Mutating a nanobody against an iron-sulfur cluster biosynthesis protein

The target is an iron-sulfur cluster biosynthesis family protein from Companilactobacillus, or possibly one domain of it: MKLNIKPQAKEYLANKIPTKSNLLLTTTDGANNYANNSATCALVYSFQLIIINKPDSKFSIAVDNNAGYQIWMNPAEEYLFNDGLNLDFSHGSLVLSDNGGVMDSAVPVIDWRNLVK

The starting nanobody, numbered sequentially along its chain, is: QVQLVESGGGSVQAGGSLRLSCAASGVISGNYAMGWFRQAPGKQREFVAAIKWFLGTTYYADSVKGRFTITRDNAKNTMYLQMDSLKPEDTAVYYCNAVLSTGVDGLEDYWGQGTQVTVSS

Modelled complex:
């Protein structure tokens, strides 16, 4: 899996984290818990980039990128992504998209380096 | 709106087989994926298998790889999970999931009501 990090997103990330940092790309809740007895509920996934100190074995899929980060994702979430994955910066936020369109227009960067995992 | 209806759950002896179905209805357009999740009592819901609808790419949890097969019938708008060599550990409520790209603002997420699978030793 490859993530193309656009120039404005590179600049934004460089101001927040060192190169070669370990990042997780995942949904906010790893599992959407809004399924109920009605099958008509539609929900929007929320994504996040998490800065970590050490690899996490749950996140075993490497995401190649053009910015020199060590990015990982969960095999259980791989099916959410299509080809042509991009990270851009627009209107004050990171924007995650793929060939299917925009996946999340406001992806936060969450710092877990100061928390014991 | 998309509605998902699971069927095919039931009770079976260990080593047996079941086939789950998930019929999708409503407006389904664009690029989408469908999948199966399961939840046993007192446990978190876990991923089982998924398929990219048009590409046919499949994904399996390690715990079911080689025993379960996900397929689709485009004409019936129905996804199937063939479950072979069933074990008591496969006992759970199985949920159908659909994830649709809106094209402009995120992913839409739909869930069925679930179907019980019970595997006795």
């Amino acid at each position: 899996m490859k993530l193309n990090i656009k120039p404005q997103a590179k600049e934004y990330l460089a101001n927040k984290i060192p190169t070669k940092s370990n990042l997780l790309l995942t949904t906010t809740d790893g599992a959407n818990n809004y399924a109920n007895n009605s099958a008509t509920c539609a929900l929007v996934y929320s994504f996040q980039l998490i800065i970590i100190n050490k690899p996490d074995s749950k996140f075993s899929i490497a995401v190649d990128n053009n910015a020199g980060y060590q990015i990982w994702m969960n095999p259980a979430e791989e099916y959410l992504f299509n080809d042509g994955l991009n990270l851009d910066f627009s209107h004050g936020s990171l924007v995650l998209s793929d060939n299917g369109g925009v996946m999340d227009s406001a992806v936060p960067v969450i710092d877990w380096r100061n928390l014991v995992k | 709106q998309v509605q998902l209806v699971e069927s095919g759950g039931g009770s079976v002896q260990a080593g047996g087989s079941l086939r789950l179905s998930c019929a999708a209805s409503g407006v389904i357009s664009g690029n989408y994926a469908m999948g199966w999740f399961r939840q046993a009592p007192g446990k978190q819901r876990e991923f089982v298998a998924a398929i990219k609808w048009f590409l046919g790419t499949t994904y399996y949890a390690d715990s079911v790889k080689g025993r379960f097969t996900i397929t689709r019938d485009n004409a019936k708008n129905t996804m199937y999970l063939q479950m072979d060599s069933l074990k008591p550990e496969d006992t759970a409520v199985y949920y159908c999931n659909a994830v649709l790209s809106t094209g402009v603002d995120g992913l839409e997420d739909y869930w069925g009501q679930g179907t019980q699978v019970t595997v006795s030793s």

All structures and binding outcomes here are computed predictions, with no experimental support.

The first trial introduces Val99Phe and Tyr110Met into the binder's CDR3, and predicted affinity falls sharply. In the starting design, the first baseline, Val99 rests against the target's Tyr45, Tyr79 and Leu80, while Tyr110 lies on the target's Ala42. The variant has no reliable pose. A phenyl ring may be too bulky for the valine's space, but either mutation could be responsible.

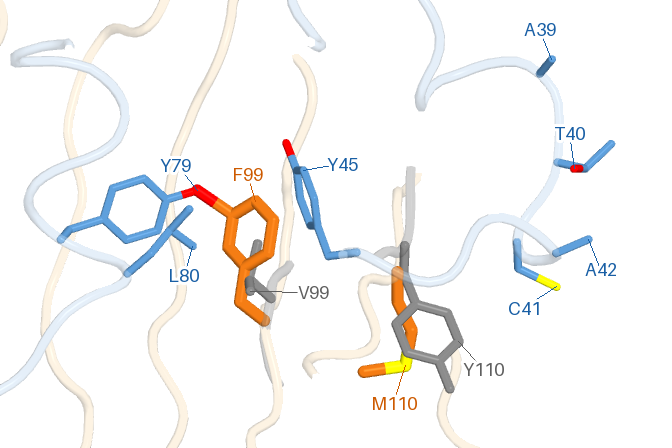
Val99Phe and Tyr110Met near the target's Ala42, Tyr45, Tyr79 and Leu80, with old side chains gray, new ones orange and target residues blue. Dashes in these pictures mark polar contacts in a single prediction; some don't hold up in repeat predictions, and the text doesn't count them.

The next variant, with Lys52Arg and Tyr59Asn in CDR2, shows much poorer predicted binding. The binder's Lys52 lies against the target's Tyr79 and hydrogen-bonds to Asn82 and to the backbone of Tyr79 and Phe81. The binder's Tyr59 covers the target's Glu78 and Tyr79. Reshaping the charged group and removing the ring together leave no convincing pose, and their effects cannot be separated.

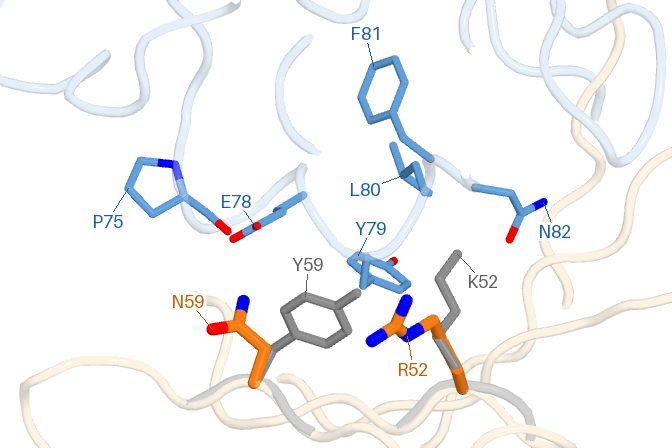
Lys52Arg and Tyr59Asn, laid onto the baseline pose, near the target's Glu78, Tyr79, Phe81 and Asn82.

Lys52Ile with Gly106Lys, in CDR3, may leave the binder about as potent as the baseline in the model. The pose, however, is different. The binder's Ile52 now meets the target's Trp112 and Leu115, and Lys106 makes no lasting contact, whereas Gly106 forms a backbone hydrogen bond with the target's Val102. The tie therefore says little about what the original site tolerates, and the baseline stays.

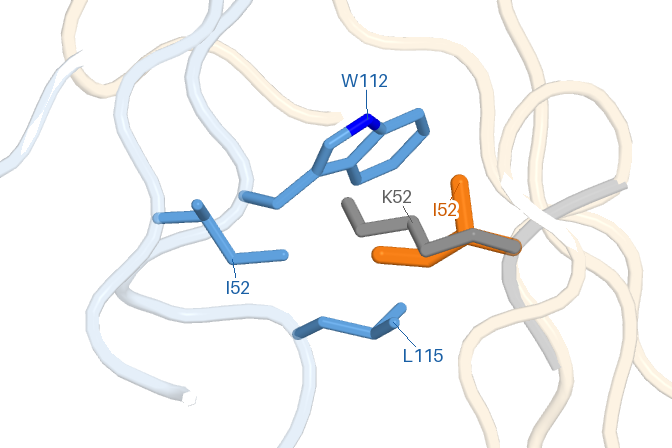
Lys52Ile, with the old binder laid onto the new pose, near the target's Ile52, Trp112 and Leu115.

For Lys52Thr alone, the takeaway is that predicted binding deteriorates severely. No dependable pose emerges. Threonine can form hydrogen bonds, but it is short and uncharged, and probably cannot reach the target backbone at Tyr79 and Phe81 as the lysine's amino group does.

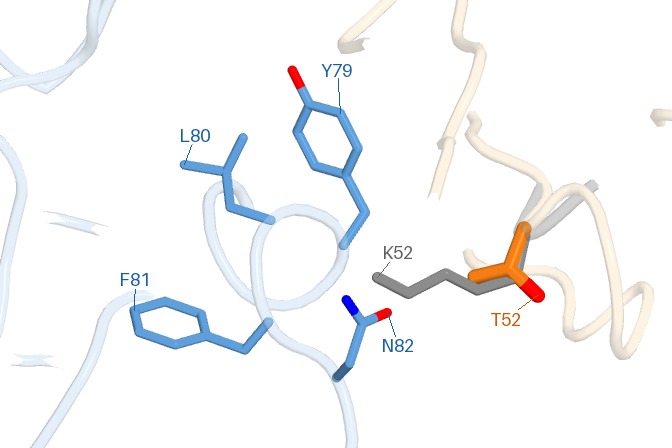
Lys52Thr, laid onto the baseline pose, near the target's Tyr79, Leu80, Phe81 and Asn82.

With Asp109Ser and Tyr110Phe in CDR3, the nanobody is likely a better binder than the baseline, by prediction. Ser109 keeps the aspartate's contacts: a backbone hydrogen bond with the target's Leu43, a hydrogen bond to Tyr45 and packing against both. Phe110 still lies on the target's Ala42, and the binder's Leu107 newly reaches the target's Leu80. Shedding a charge and a hydroxyl may make this stretch easier to bury, though neither mutation can be credited alone. Both enter the baseline.

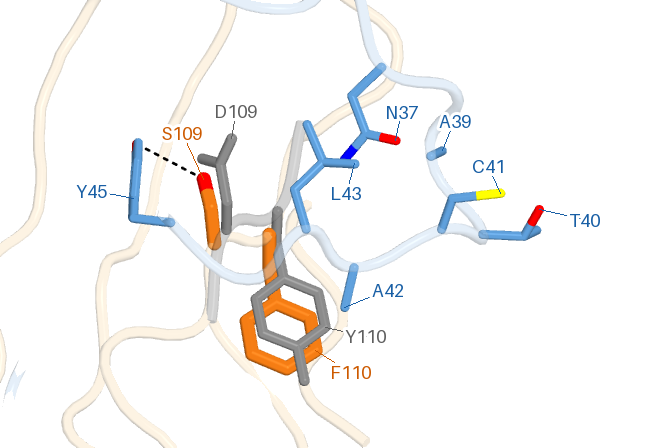
Asp109Ser and Tyr110Phe near the target's Ala42, Leu43 and Tyr45.

The following trial makes Tyr59Leu, which lowers the computed affinity. Leucine touches the same target residues as tyrosine, Glu78 and Tyr79, so the contacts alone do not explain the loss. A flat ring may cover this edge of the target's helix better than a branched aliphatic chain.

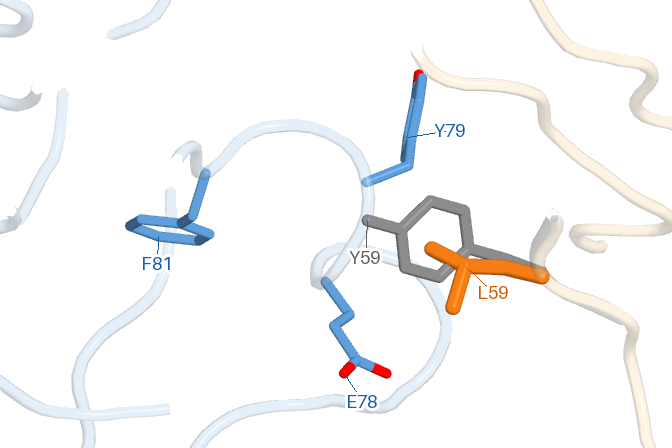
Tyr59Leu near the target's Glu78, Tyr79 and Phe81.

The Ser101Val variant, altered in CDR3, shows poorer predicted binding. Ser101 sits against the target's Gly100 and hydrogen-bonds to its backbone. Valine cannot make that side-chain bond and settles on the target's Met103 as the pose shifts. The binder's Gly106 switches its backbone partner from Val102 to Met103, and its Ala33 gains contact with Tyr79, but its Val99 and Ser109 lose their packing on Tyr45 and Leu43, respectively. A polar group at position 101 seems to help keep the loop in register.

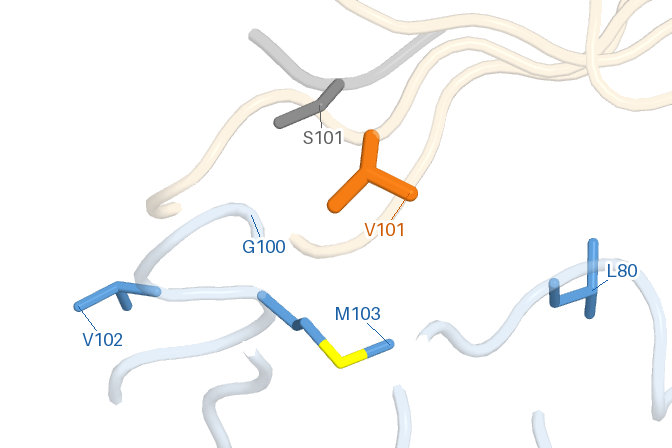
Ser101Val near the target's Gly100, Val102 and Met103.

Lys52Ile, this time without a mutation at position 106, is predicted to render the binder far less potent than the baseline. The model finds no trustworthy pose, not even the alternative one seen earlier. Like threonine, isoleucine is short and branched, and it has no side-chain donor to offer the target's backbone or Asn82.

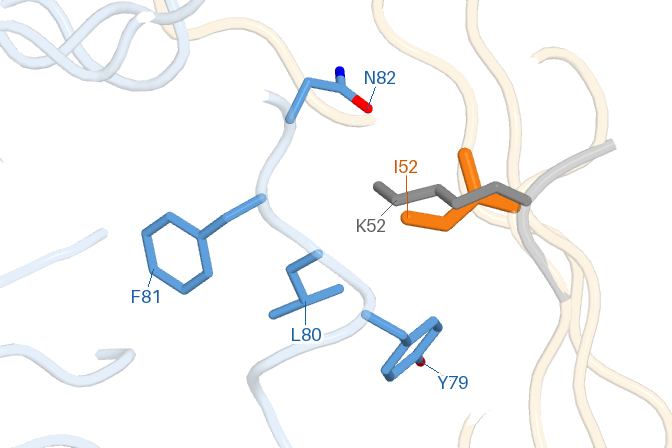
Lys52Ile, laid onto the baseline pose, near the target's Tyr79, Leu80, Phe81 and Asn82.

With Gly103Asp in CDR3, predicted binding deteriorates. The binder's Gly103 only grazes the target's Gly101 and Val102, and aspartate finds no stable partner. Farther along the loop, Ser109 loses its packing on the target's Leu43 and its hydrogen bond to Tyr45. The effect appears indirect, perhaps because the loop needs glycine's backbone freedom here.

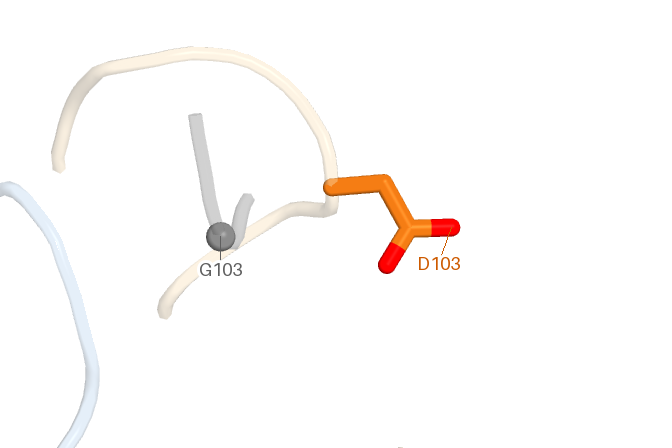
Gly103Asp, with no target residue close enough to be drawn.

Tyr59Phe gives a binder expected to be on par with the baseline. Phenylalanine keeps the packing on the target's Glu78 and Tyr79. Together with the leucine result, this suggests that the ring matters and the hydroxyl is dispensable. The baseline keeps its tyrosine.

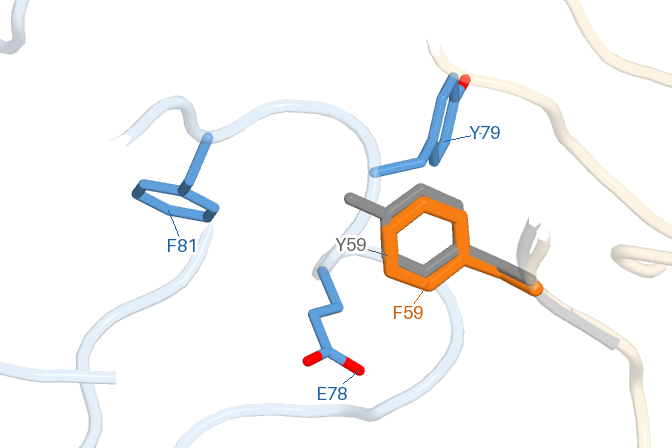
Tyr59Phe near the target's Glu78, Tyr79 and Phe81.

The next trial makes Ser101His, which raises the predicted affinity. Histidine trades the serine's bond to the backbone of the target's Gly100 for a hydrogen bond to Asp98, and its ring spreads over Gly100, Gly101 and Met103. The binder's Asp105 also comes to rest on the target's Val102. Glycines leave the backbone exposed to a flat ring, and histidine probably succeeds where valine does not because it adds packing while still forming a hydrogen bond. The baseline takes up His101.

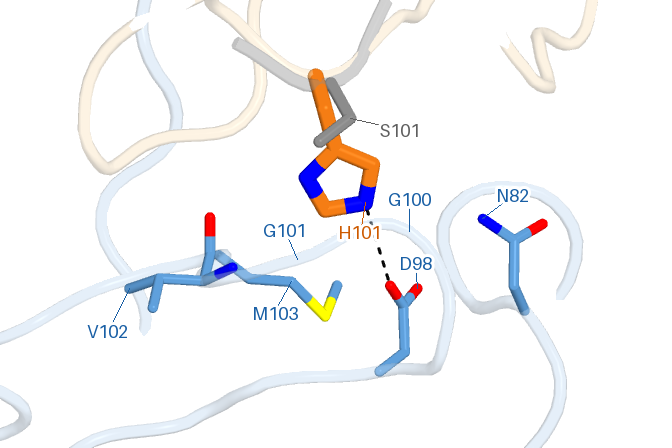
Ser101His near the target's Asp98, Gly100, Gly101 and Met103.

The variant combining Ala33Asp in CDR1 with Asp105Ala in CDR3 shows weaker modelled binding. Ala33 only brushes the target's Tyr79, and Asp33 does little more with Tyr79 and Asn82. Ala105 gives up the packing on the target's Val102 for a glancing contact with Val44. The binder's Lys52 also stops packing on Tyr79, and its Ser109 loses the hydrogen bond to Tyr45. A new carboxylate might draw the lysine aside, but the trial cannot assign the loss to either mutation.

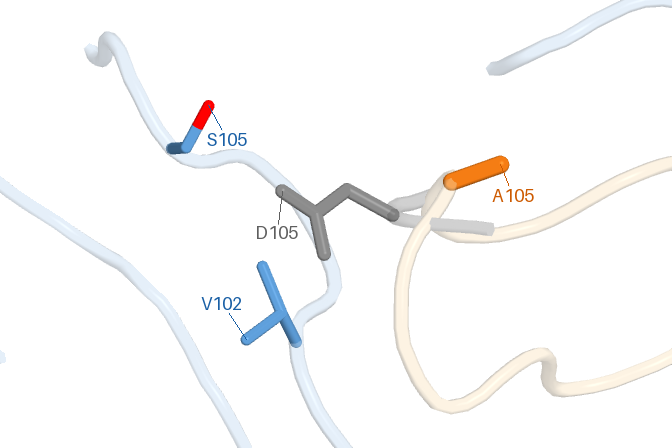
Asp105Ala near the target's Val102 and Ser105.

Gly106Glu may render the binder less potent than the baseline, according to the prediction. The glycine's backbone hydrogen bond with the target's Val102 disappears, and glutamate leans on the target's Val44. The binder's Glu108 moves from Ala42 to Val44 as well, and its Ser109 no longer bonds to Tyr45. A side chain at position 106 seems to disturb the close backbone approach that glycine allows.

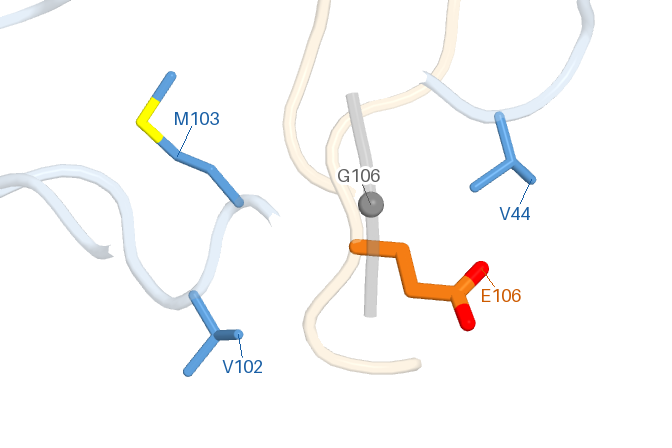
Gly106Glu near the target's Val44, Val102 and Met103.

The takeaway for Glu108Phe, also in CDR3, is that predicted binding improves. Glutamate lies against the target's Ala42, whereas phenylalanine packs on Val44. The binder's Leu107 gains a backbone hydrogen bond with the target's Met103, although Phe110 leaves Ala42. This nonpolar patch offers a carboxylate little, and a hydrophobic ring plausibly covers it better. Phe108 joins the baseline.

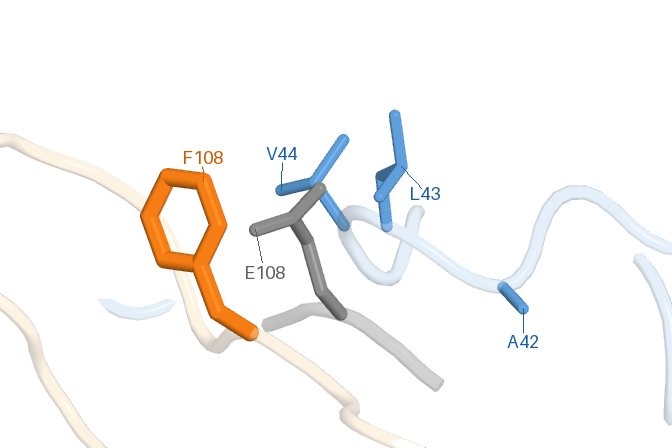
Glu108Phe near the target's Ala42, Leu43 and Val44.

With Lys52Arg and Val99Ala, the binder is predicted to be roughly level with the baseline. Arg52 keeps the hydrogen bond to the backbone of the target's Tyr79 and packs on Asn82, but lacks the lysine's other bonds. Ala99 touches only the target's Tyr45, leaving Tyr79 and Leu80. The binder's Ala33 moves onto Tyr79, while its Leu107 loses the target's Phe47. Arginine is thus tolerated in this setting, which hints that its earlier failure involved Tyr59Asn, though the baseline has changed since then. Neither mutation is kept.

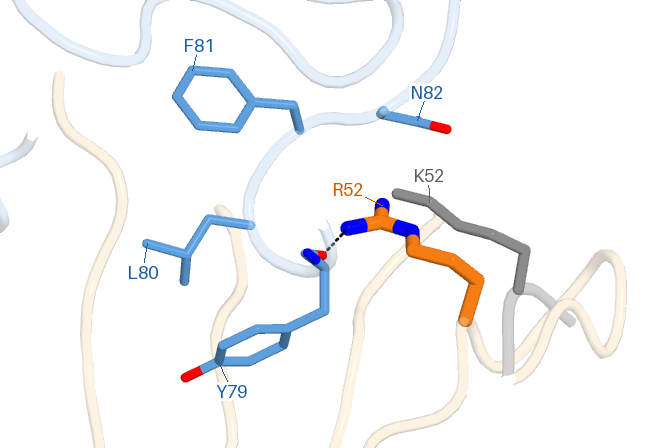
Lys52Arg near the target's Tyr79, Leu80, Phe81 and Asn82.

Making Leu107Tyr in CDR3 lowers the predicted affinity greatly. Leucine nestles among the target's Tyr45, Phe47, Leu80 and Met103, with backbone hydrogen bonds to Tyr45 and Met103. Tyrosine touches the same residues and adds hydrogen bonds to Asp98 and the Leu80 backbone, but the pose shifts. The backbone bond to Met103 goes, as do the contacts of the binder's Asp105 and Gly106 with the target's Val102. The binder's Arg45 and Phe110 gain contacts with Tyr34 and Ala42, respectively. The ring is probably too long for the pocket, and its new bonds do not repay the displacement of the loop.

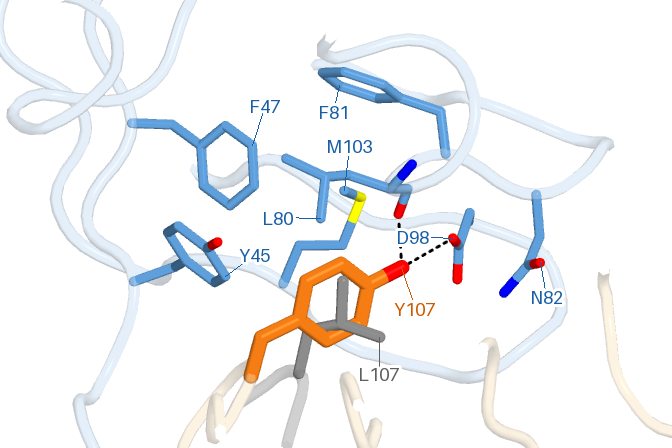
Leu107Tyr near the target's Tyr45, Phe47, Leu80, Asp98 and Met103.

The Leu107Gly variant shows far poorer predicted binding. Glycine retains only the backbone bond with the target's Tyr45 and leaves the pocket empty. The pose shifts, and the binder's His101 loses its hold on the target's Asp98, Gly100 and Gly101. New contacts from the binder's Asp105, Gly106 and Phe110 to the target's Ser105, Met103 and Ala42 do not compensate. With the tyrosine result, this suggests that the pocket needs a filling of about leucine's size.

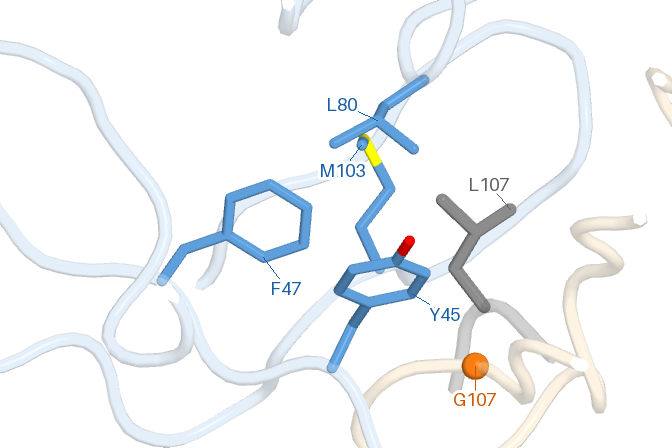
Leu107Gly near the target's Tyr45, Phe47, Leu80 and Met103.

The best design carries Ser101His, Glu108Phe, Asp109Ser and Tyr110Phe, and is predicted to bind far better than the starting nanobody, with a confidently modelled interface. Its sequence is: QVQLVESGGGSVQAGGSLRLSCAASGVISGNYAMGWFRQAPGKQREFVAAIKWFLGTTYYADSVKGRFTITRDNAKNTMYLQMDSLKPEDTAVYYCNAVLHTGVDGLFSFWGQGTQVTVSS

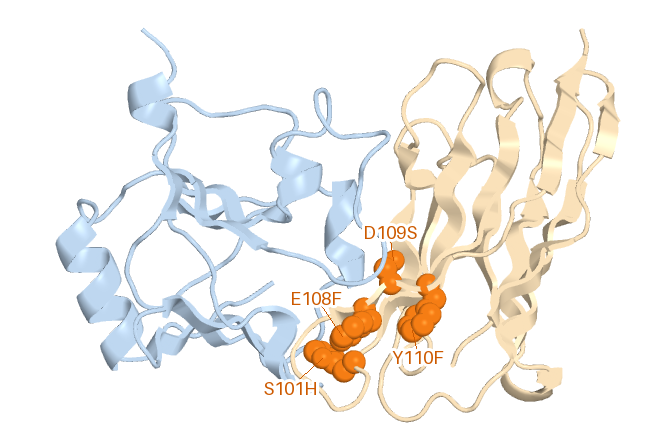
The whole final complex, with the target pale blue, the binder pale orange and the side chains that differ from the start as orange spheres.

The predictions favor a binder that encloses the target's Tyr79, here using the framework's Phe37 and Phe47 together with Ala50, Lys52, Tyr59, Val99 and a hydrogen bond from Asn97. At this site, binder position 52 is best served by a long, positively charged donor, position 59 by an aromatic ring, and position 99 probably by a small nonpolar side chain.

Along CDR3, they favor leucine at 107 to fill the pocket formed by the target's Tyr45, Phe47, Leu80 and Met103, histidine at 101 to reach the target's Asp98, and a hydrophobic ring at 108 over the target's Val44. Serine at 109 and phenylalanine at 110 are favored as a pair. The changes to avoid are short branched residues at 52, valine at 101, acidic replacements for the glycines at 103 and 106, and a much larger or smaller residue at 107. In these models, new side-chain contacts seldom make up for disturbing the hydrogen bonds that hold CDR3 against the target's Leu43, Tyr45, Val102 and Met103.